Designing a nanobody against ribonuclease VapC

The target is ribonuclease VapC from an Actinomycetes bacterium, possibly a single domain of it: MLVLDTSVLVYASGADHPLREPAVRLLHDVVAARISATTTPEVLQEYAHVRARRRDRAGAFAQAERFAELLGPLTIVNTRDVLEGLRIWSQTSSLGAFDSVVAAVAISHGWEAVSSDRGFGSVAGLKWIDLAGY

The starting binder is a nanobody, numbered sequentially along the chain, as is the target: QVQLVESGGGLVQAGGSLRLSCAASGFDLSDDLIYWYRQAPGKEREWVAAIWNLIDLIEYADSVKGRFTISRDNAKNTVYLQMNSLKPEDTAVYYCYVKSRGKYWGQGTQVTVSA

Backbone model:
């Protein structure tokens, strides 16, 4: 099972960028059922926020809704996940607090996290897939 | 009311072509992930093709790659499946499916390919 961070959704649905191709290829594999992927409600919340800066809020919601339907059921983030993510964040300088919670979710389920942020590679016990290499 | 209506099925000889249509009413397909599925007698439904404009995705099952083409006409709110080089193994009821908005299926259209 893969857990996708916000960068995967943003690059796949965004403007031309070198990471768009691997992001779209990953989503091709999800659509074709060659791989299983999920995300968290908080990733969709962040995705909608990012997209609303470039579109209206209704458009951002519609796009987030489509990803929720593809990647569902979403993985619920509980208090333990948040606190473990913040513990990881407190011990590294290369990964933000939000991404550290995504890492904690991946670790707690034994899943792989997919992200373009190389800071994921510094998290002990995490199986990280670099989006750039997908 | 959200509805999906397939049309364009029929009887065709092997090597022939058909074009299926999936017309939507009650919502705009432009951003939705739309699938074509098919079900042969006594078999489970199997995925055939998918189109998703949000990320410019078009994907095919291996059994139909190079023979089938999925496309869309936003003005008509319709998705198409062009089926070329048809084989008897393509005989099935073909369904249009939208996973979003409560998982809507069309009623299906029969495709029969004779030897």
């Amino acid at each position: 099972m893969l857990v996708l961070d916000t960068s995967v959704l943003v690059y796949a649905s965004g403007a031309d960028h070198p990471l768009r191709e691997p992001a779209v290829r990953l989503l091709h594999d999800v659509v074709a059922a060659r791989i299983s992927a999920t995300t968290t409600p908080e990733v969709l919340q962040e995705y909608a926020h990012v997209r609303a800066r470039r579109r209206d809020r209704a458009g951002a919601f519609a796009q987030a809704e489509r990803f929720a339907e593809l990647l569902g059921p979403l993985t619920i983030v509980n208090t333990r996940d948040v606190l473990e993510g913040l513990r990881i964040w407190s011990q590294t300088s290369s990964l933000g607090a939000f991404d550290s919670v995504v890492a904690a979710v991946a670790i707690s389920h034994g899943w792989e996290a997919v992200s373009s942020d190389r800071g994921f590679g510094s998290v002990a016990g995490l199986k990280w897939i670099d989006l750039a290499g997908y | 009311q959200v509805q999906l209506v397939e049309s364009g099925g029929g009887l065709v000889q092997a090597g022939g072509s058909l074009r299926l249509s999936c017309a939507a009413s009650g919502f705009d397909l432009s951003d939705d992930l739309i699938y074509w599925y098919r079900q042969a007698p006594g078999k489970e439904r199997e995925w055939v093709a998918a189109i998703w404009n949000l990320i410019d995705l078009i994907e095919y099952a291996d059994s139909v790659k190079g023979r089938f083409t999925i496309s869309r006409d936003n003005a008509k709110n319709t998705v198409y499946l062009q089926m070329n080089s048809l084989k008897p193994e393509d005989t099935a009821v073909y369904y249009c499916y939208v996973k979003s908005r409560g998982k809507y299926w069309g009623q299906g259209t029969q495709v029969t390919v004779s030897a």

Every structure and outcome here is a model's prediction, not an experimental result.

The first design makes the change D32L in the binder's CDR1, where the aspartate forms a salt bridge with target R66. With D32L introduced, binding is predicted to improve greatly, and this design becomes the current lead. The leucine rests against R66, while in CDR3, S100 gains a hydrogen bond to target E69 and R101 a salt bridge with target E65. Arginine has a long hydrocarbon stem, and covering it may be worth more than pairing with its charge, though the new CDR3 contacts could also contribute.

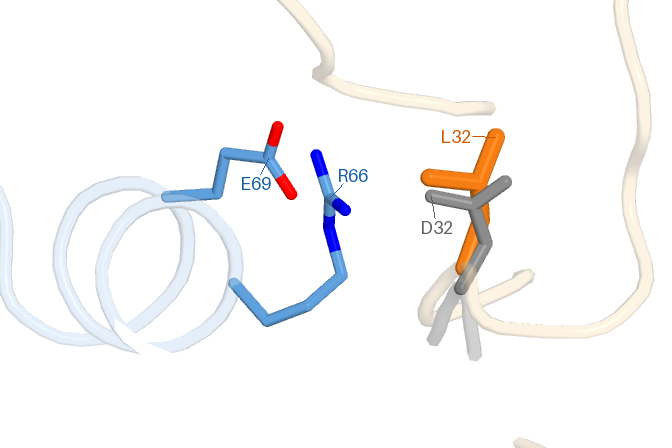
D32L is shown beside target R66 and E69, with the old side chain in gray, the new one in orange and target residues in blue. The close-ups each come from a single predicted structure, whose polar contacts are dashed; a bond that most other predictions lack is treated as absent in the text.

L57M alters a CDR2 leucine that lies against H28 and V31 on a target helix. In this variant, the predicted interaction is much weaker, so leucine stays. Methionine reaches the same residues, but binder L54 loses contact with target R66 and F67, and the S100 hydrogen bond disappears. A flexible, unbranched side chain may brace the loop less well.

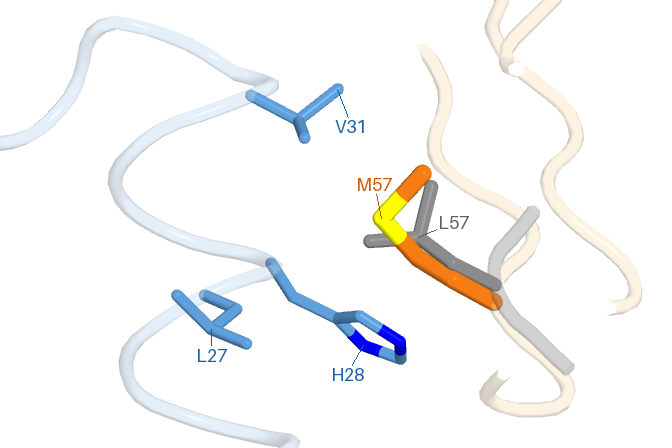
L57M is shown with target L27, H28 and V31.

Next comes R101I, replacing the CDR3 arginine that leans on target E65 and pairs with its charge. The effect on the modelled hold is to loosen it, and the change is dropped. Isoleucine only grazes target E69. The lost salt bridge need not be the cause, since a greasy, branched side chain may simply be ill suited to this acidic edge.

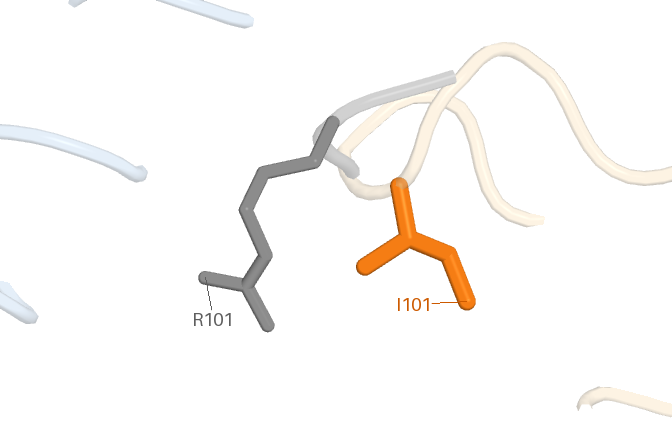
R101I is shown with the old binder laid onto the new pose, with no target residue near enough to draw.

L57W puts tryptophan in place of the CDR2 leucine that meets target H28 and V31. Predicted binding under L57W is severely impaired, and the lead is unchanged. The model cannot place this variant reliably, so there are no contacts to interpret. The large ring system may be too bulky to fit against the helix.

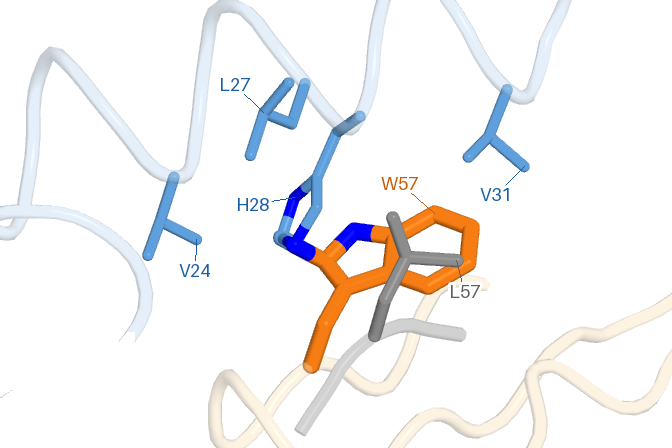
L57W is shown with target V24, L27, H28 and V31.

S100I exchanges the CDR3 serine that hydrogen-bonds to target E69. Set against the current lead, the variant is predicted to bind less well, and serine is kept. Isoleucine makes only faint contact with E69. It probably fares poorly because it brings a nonpolar group near a carboxylate without finding a surface to cover.

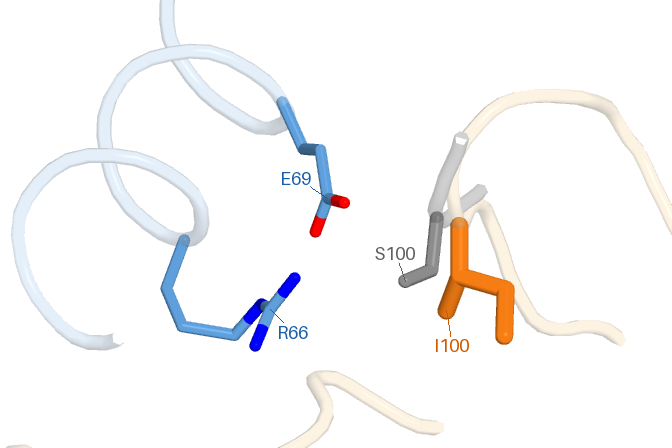
S100I is shown with target R66 and E69.

L54Y changes the CDR2 leucine nestled among target S13, Q63, R66 and F67. If tyrosine goes in, binding is expected to weaken sharply, so it is not adopted. The tyrosine keeps S13 and Q63, meets target R51, and hydrogen-bonds to both R51 and target Y47, but it leaves R66 and F67. Among other shifts, binder W52 loses target L70. The hydroxyl plausibly draws the ring toward polar partners and away from its hydrophobic seat, showing that new hydrogen bonds need not be a net gain.

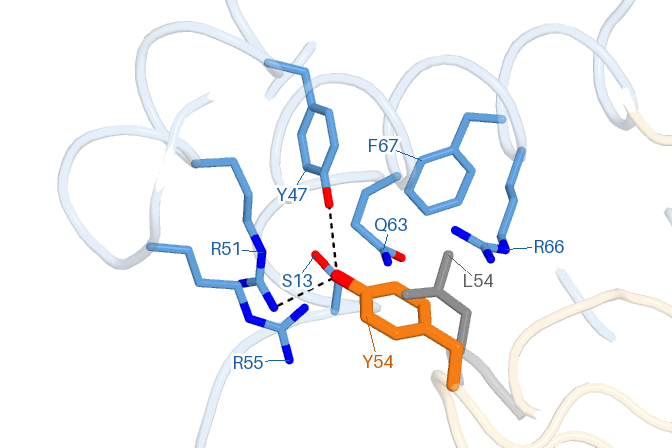
L54Y is shown among target S13, Y47, R51, Q63, R66 and F67.

L33E swaps in glutamate for the CDR1 leucine that touches target V31. In the L33E variant, the computed interaction is greatly weakened, and leucine remains. No dependable arrangement of the complex emerges. A likely reason is that a charge pressed against valine gives up water and gets no partner in return.

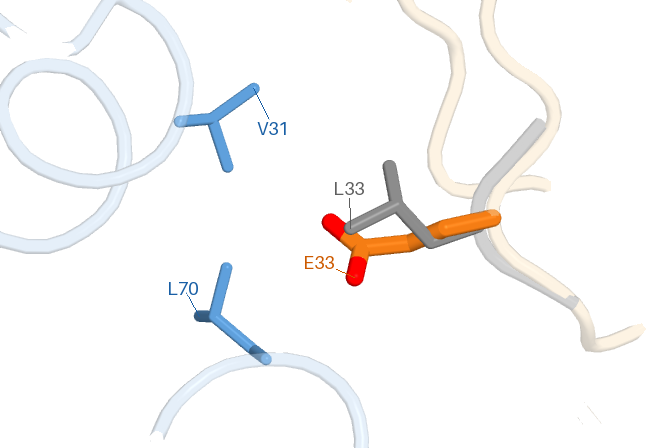
L33E is shown laid onto the earlier design's pose, near target V31 and L70.

L57I replaces the CDR2 leucine beside target H28 and V31 with its isomer. The predicted hold becomes tighter, and this design, carrying D32L and L57I, is now the current lead. Isoleucine keeps those contacts and adds target L27. Binder Y35 gains a hydrogen bond to the backbone of V31 and binder E59 also settles against V31, although D56 loses its salt bridge with target R20. Given the methionine and tryptophan results, this site seems to favor a compact, branched shape, with branching near the backbone fitting best.

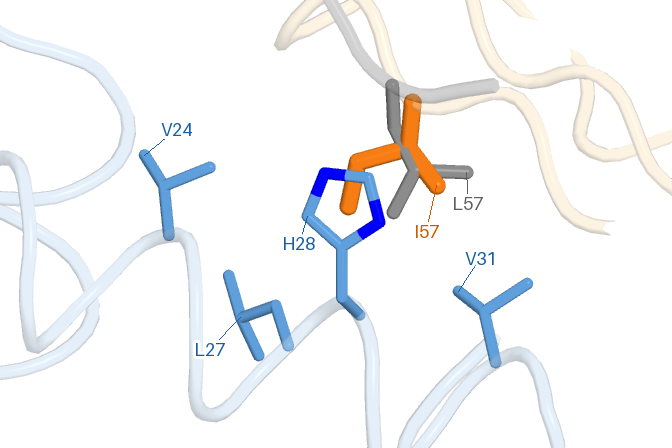
L57I is shown with target V24, L27, H28 and V31.

L54F tries phenylalanine at the CDR2 position where leucine now contacts target Q63, R66 and F67. Modelled binding under L54F is improved, and the change joins D32L and L57I in the current lead. The ring retains these partners and reaches target S13, while neighboring binder I55 trades target A12 for V24. Phenylalanine is tyrosine without the hydroxyl, which suggests that the pocket welcomes an aromatic ring as long as it has no polar tip.

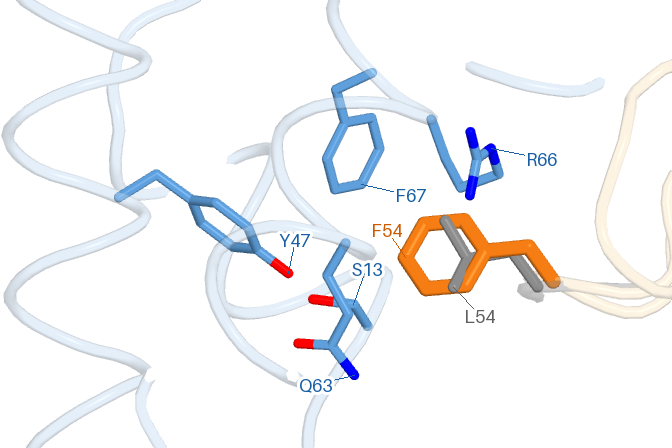
L54F is shown among target S13, Y47, Q63, R66 and F67.

L33I makes the leucine-to-isoleucine swap in CDR1, at the residue resting on target V31. Compared with the current lead, its predicted binding is far inferior, and it is set aside. The isoleucine contacts target R66 instead of V31. Binder Y35 loses its hydrogen bond, framework W47 loses target A32, and W52 exchanges target F67 for V31. Moving the branch point appears to unsettle the surrounding interface, so hydrophobicity alone is not enough here.

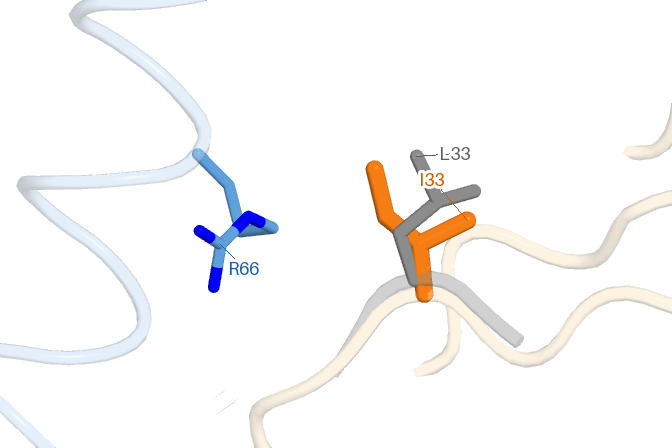
L33I is shown near target R66, with the old binder laid onto the new pose.

I55V shortens the CDR2 isoleucine that touches target S13, V24 and L27. With valine there, binding is expected to stay about the same, and the lead keeps isoleucine. Valine retains only S13, but binder I57 picks up V24 and W52 picks up V31. These neighbors may make up for the missing methyl group.

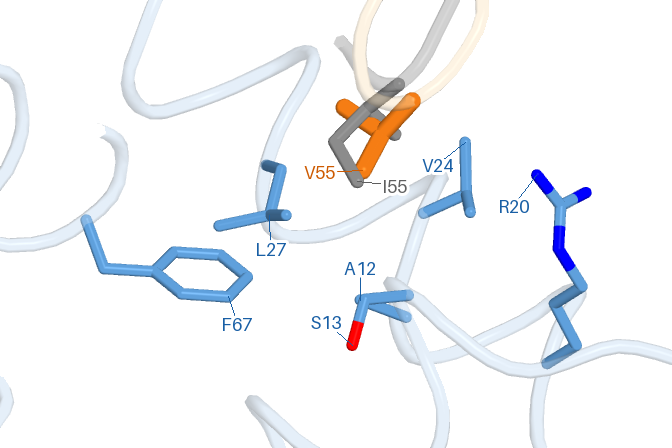
I55V is shown with target A12, S13, R20, V24, L27 and F67.

R101S removes the CDR3 arginine that forms a salt bridge with target E65. In this variant, the predicted interaction is essentially preserved, and the lead stays as it is. Serine hardly reaches target E69. Binder S100 loses its hydrogen bond, and K99 gives up one to the backbone of target G72 while meeting L70. These polar links therefore look dispensable, and the earlier isoleucine result more likely reflects that side chain's character, although it was tried in a different lead.

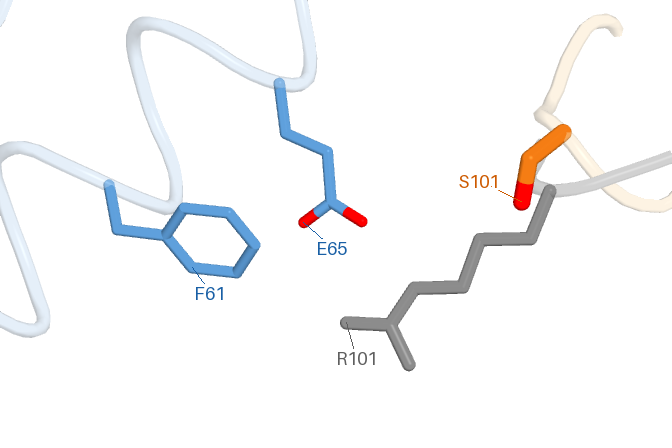
R101S is shown with target F61 and E65.

I55E introduces a charge at the CDR2 isoleucine lying against target S13, V24 and L27. The computed hold is much looser, and the change is discarded. Glutamate touches V24 and forms a salt bridge with target R20, and binder D31 forms another with target R66. However, binder L32 and F54 both lose R66, and L33 loses V31. The new ion pairs seem a poor exchange for that nonpolar contact.

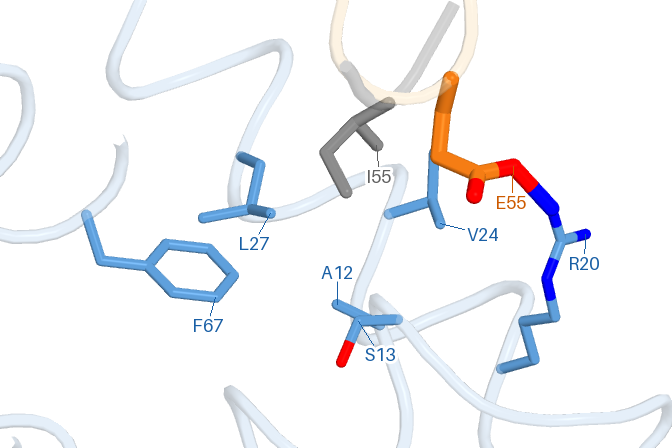
I55E is shown with target A12, S13, R20, V24, L27 and F67.

S100H places histidine at the CDR3 serine that hydrogen-bonds to target E69. Binding under S100H is predicted to be about unchanged, so serine stays in the lead. Histidine lies against E69 and hydrogen-bonds to both it and target R66. The added contacts bring no clear benefit, perhaps because water competes for them. Together with S100I, this suggests that polarity matters more than size here.

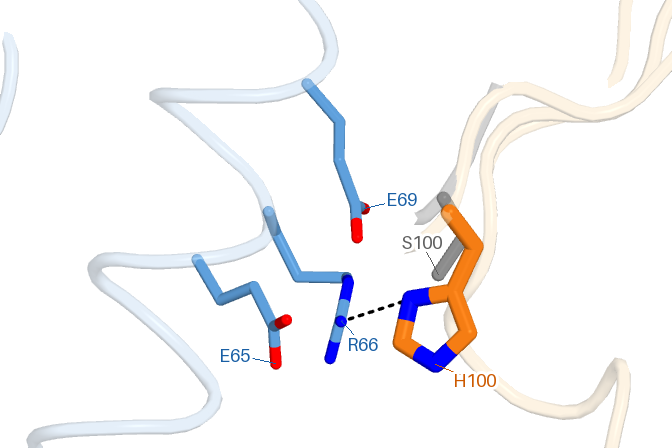
S100H is shown with target E65, R66 and E69.

Y35D replaces the CDR1 tyrosine that hydrogen-bonds to the backbone of target V31. Set against the current lead, the variant is predicted to bind far worse, and tyrosine is retained. The model gives no trustworthy placement for it. Aspartate is probably too short to make the same bond and cannot donate a hydrogen when charged, and losing the ring may also disturb the binder itself.

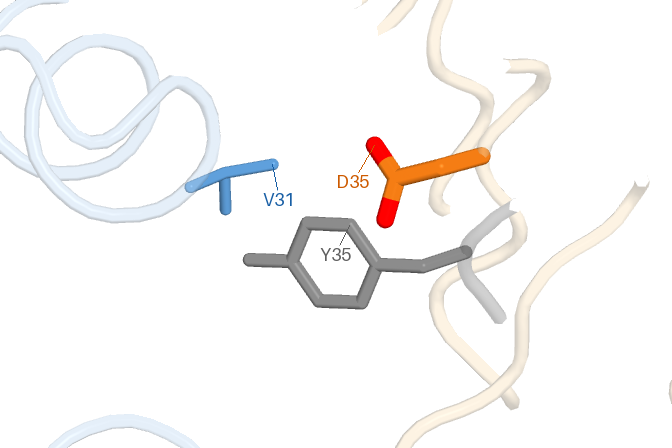
Y35D is shown with target V31.

L32F enlarges the CDR1 leucine that rests on target R66. If phenylalanine is introduced, predicted binding stays about level, and the lead keeps leucine. The ring covers R66 and extends to target E69, while binder K99 and S100 lose their hydrogen bonds. Either hydrophobic side chain seems able to cover the arginine's stem.

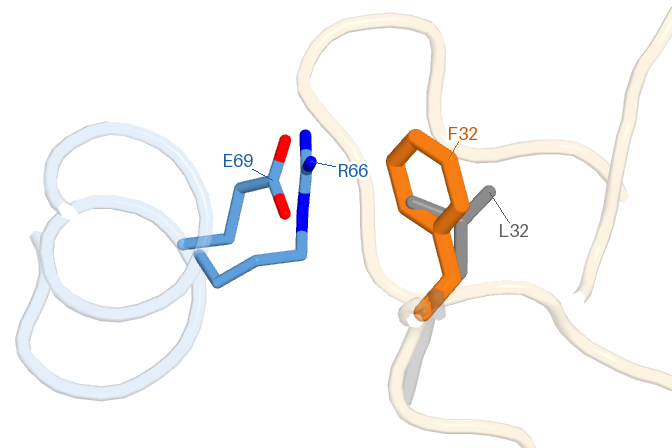
L32F is shown with target R66 and E69.

The best design overall carries D32L, L54F and L57I. It is predicted to bind far better than the starting nanobody, and its interface is modelled with confidence.

Its sequence is: QVQLVESGGGLVQAGGSLRLSCAASGFDLSDLLIYWYRQAPGKEREWVAAIWNFIDIIEYADSVKGRFTISRDNAKNTVYLQMNSLKPEDTAVYYCYVKSRGKYWGQGTQVTVSA

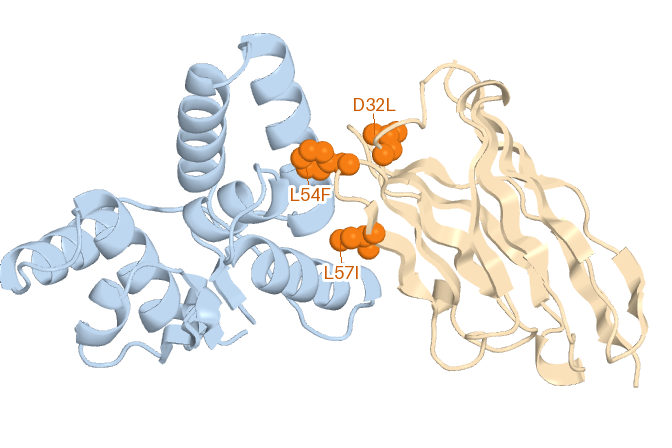
The whole final complex is shown with the target in pale blue, the binder in pale orange and the side chains that differ from the start as orange spheres.

The predictions favor a binder that lays well-fitted hydrophobic side chains from CDR1 and CDR2 across two helical stretches of the target. Against target V24, L27, H28 and V31, they favor isoleucine at binder position 57, leucine at 33, isoleucine or valine at 55, and a tyrosine at 35 that can reach the V31 backbone. Around target R66 and F67, they favor phenylalanine at binder position 54 and leucine or phenylalanine at 32. Binder W47, W52 and E59 also contact these stretches but were never varied.

The CDR3 edge facing target E65 and E69 is more forgiving, accepting serine or histidine at 100 and arginine or serine at 101, though not isoleucine at either. Elsewhere, the predictions argue against acidic residues at 32, 33, 35 and 55, tyrosine at 54, methionine or tryptophan at 57, and isoleucine at 33. In these models, a salt bridge or hydrogen bond is seldom worth adding at the cost of a close nonpolar fit.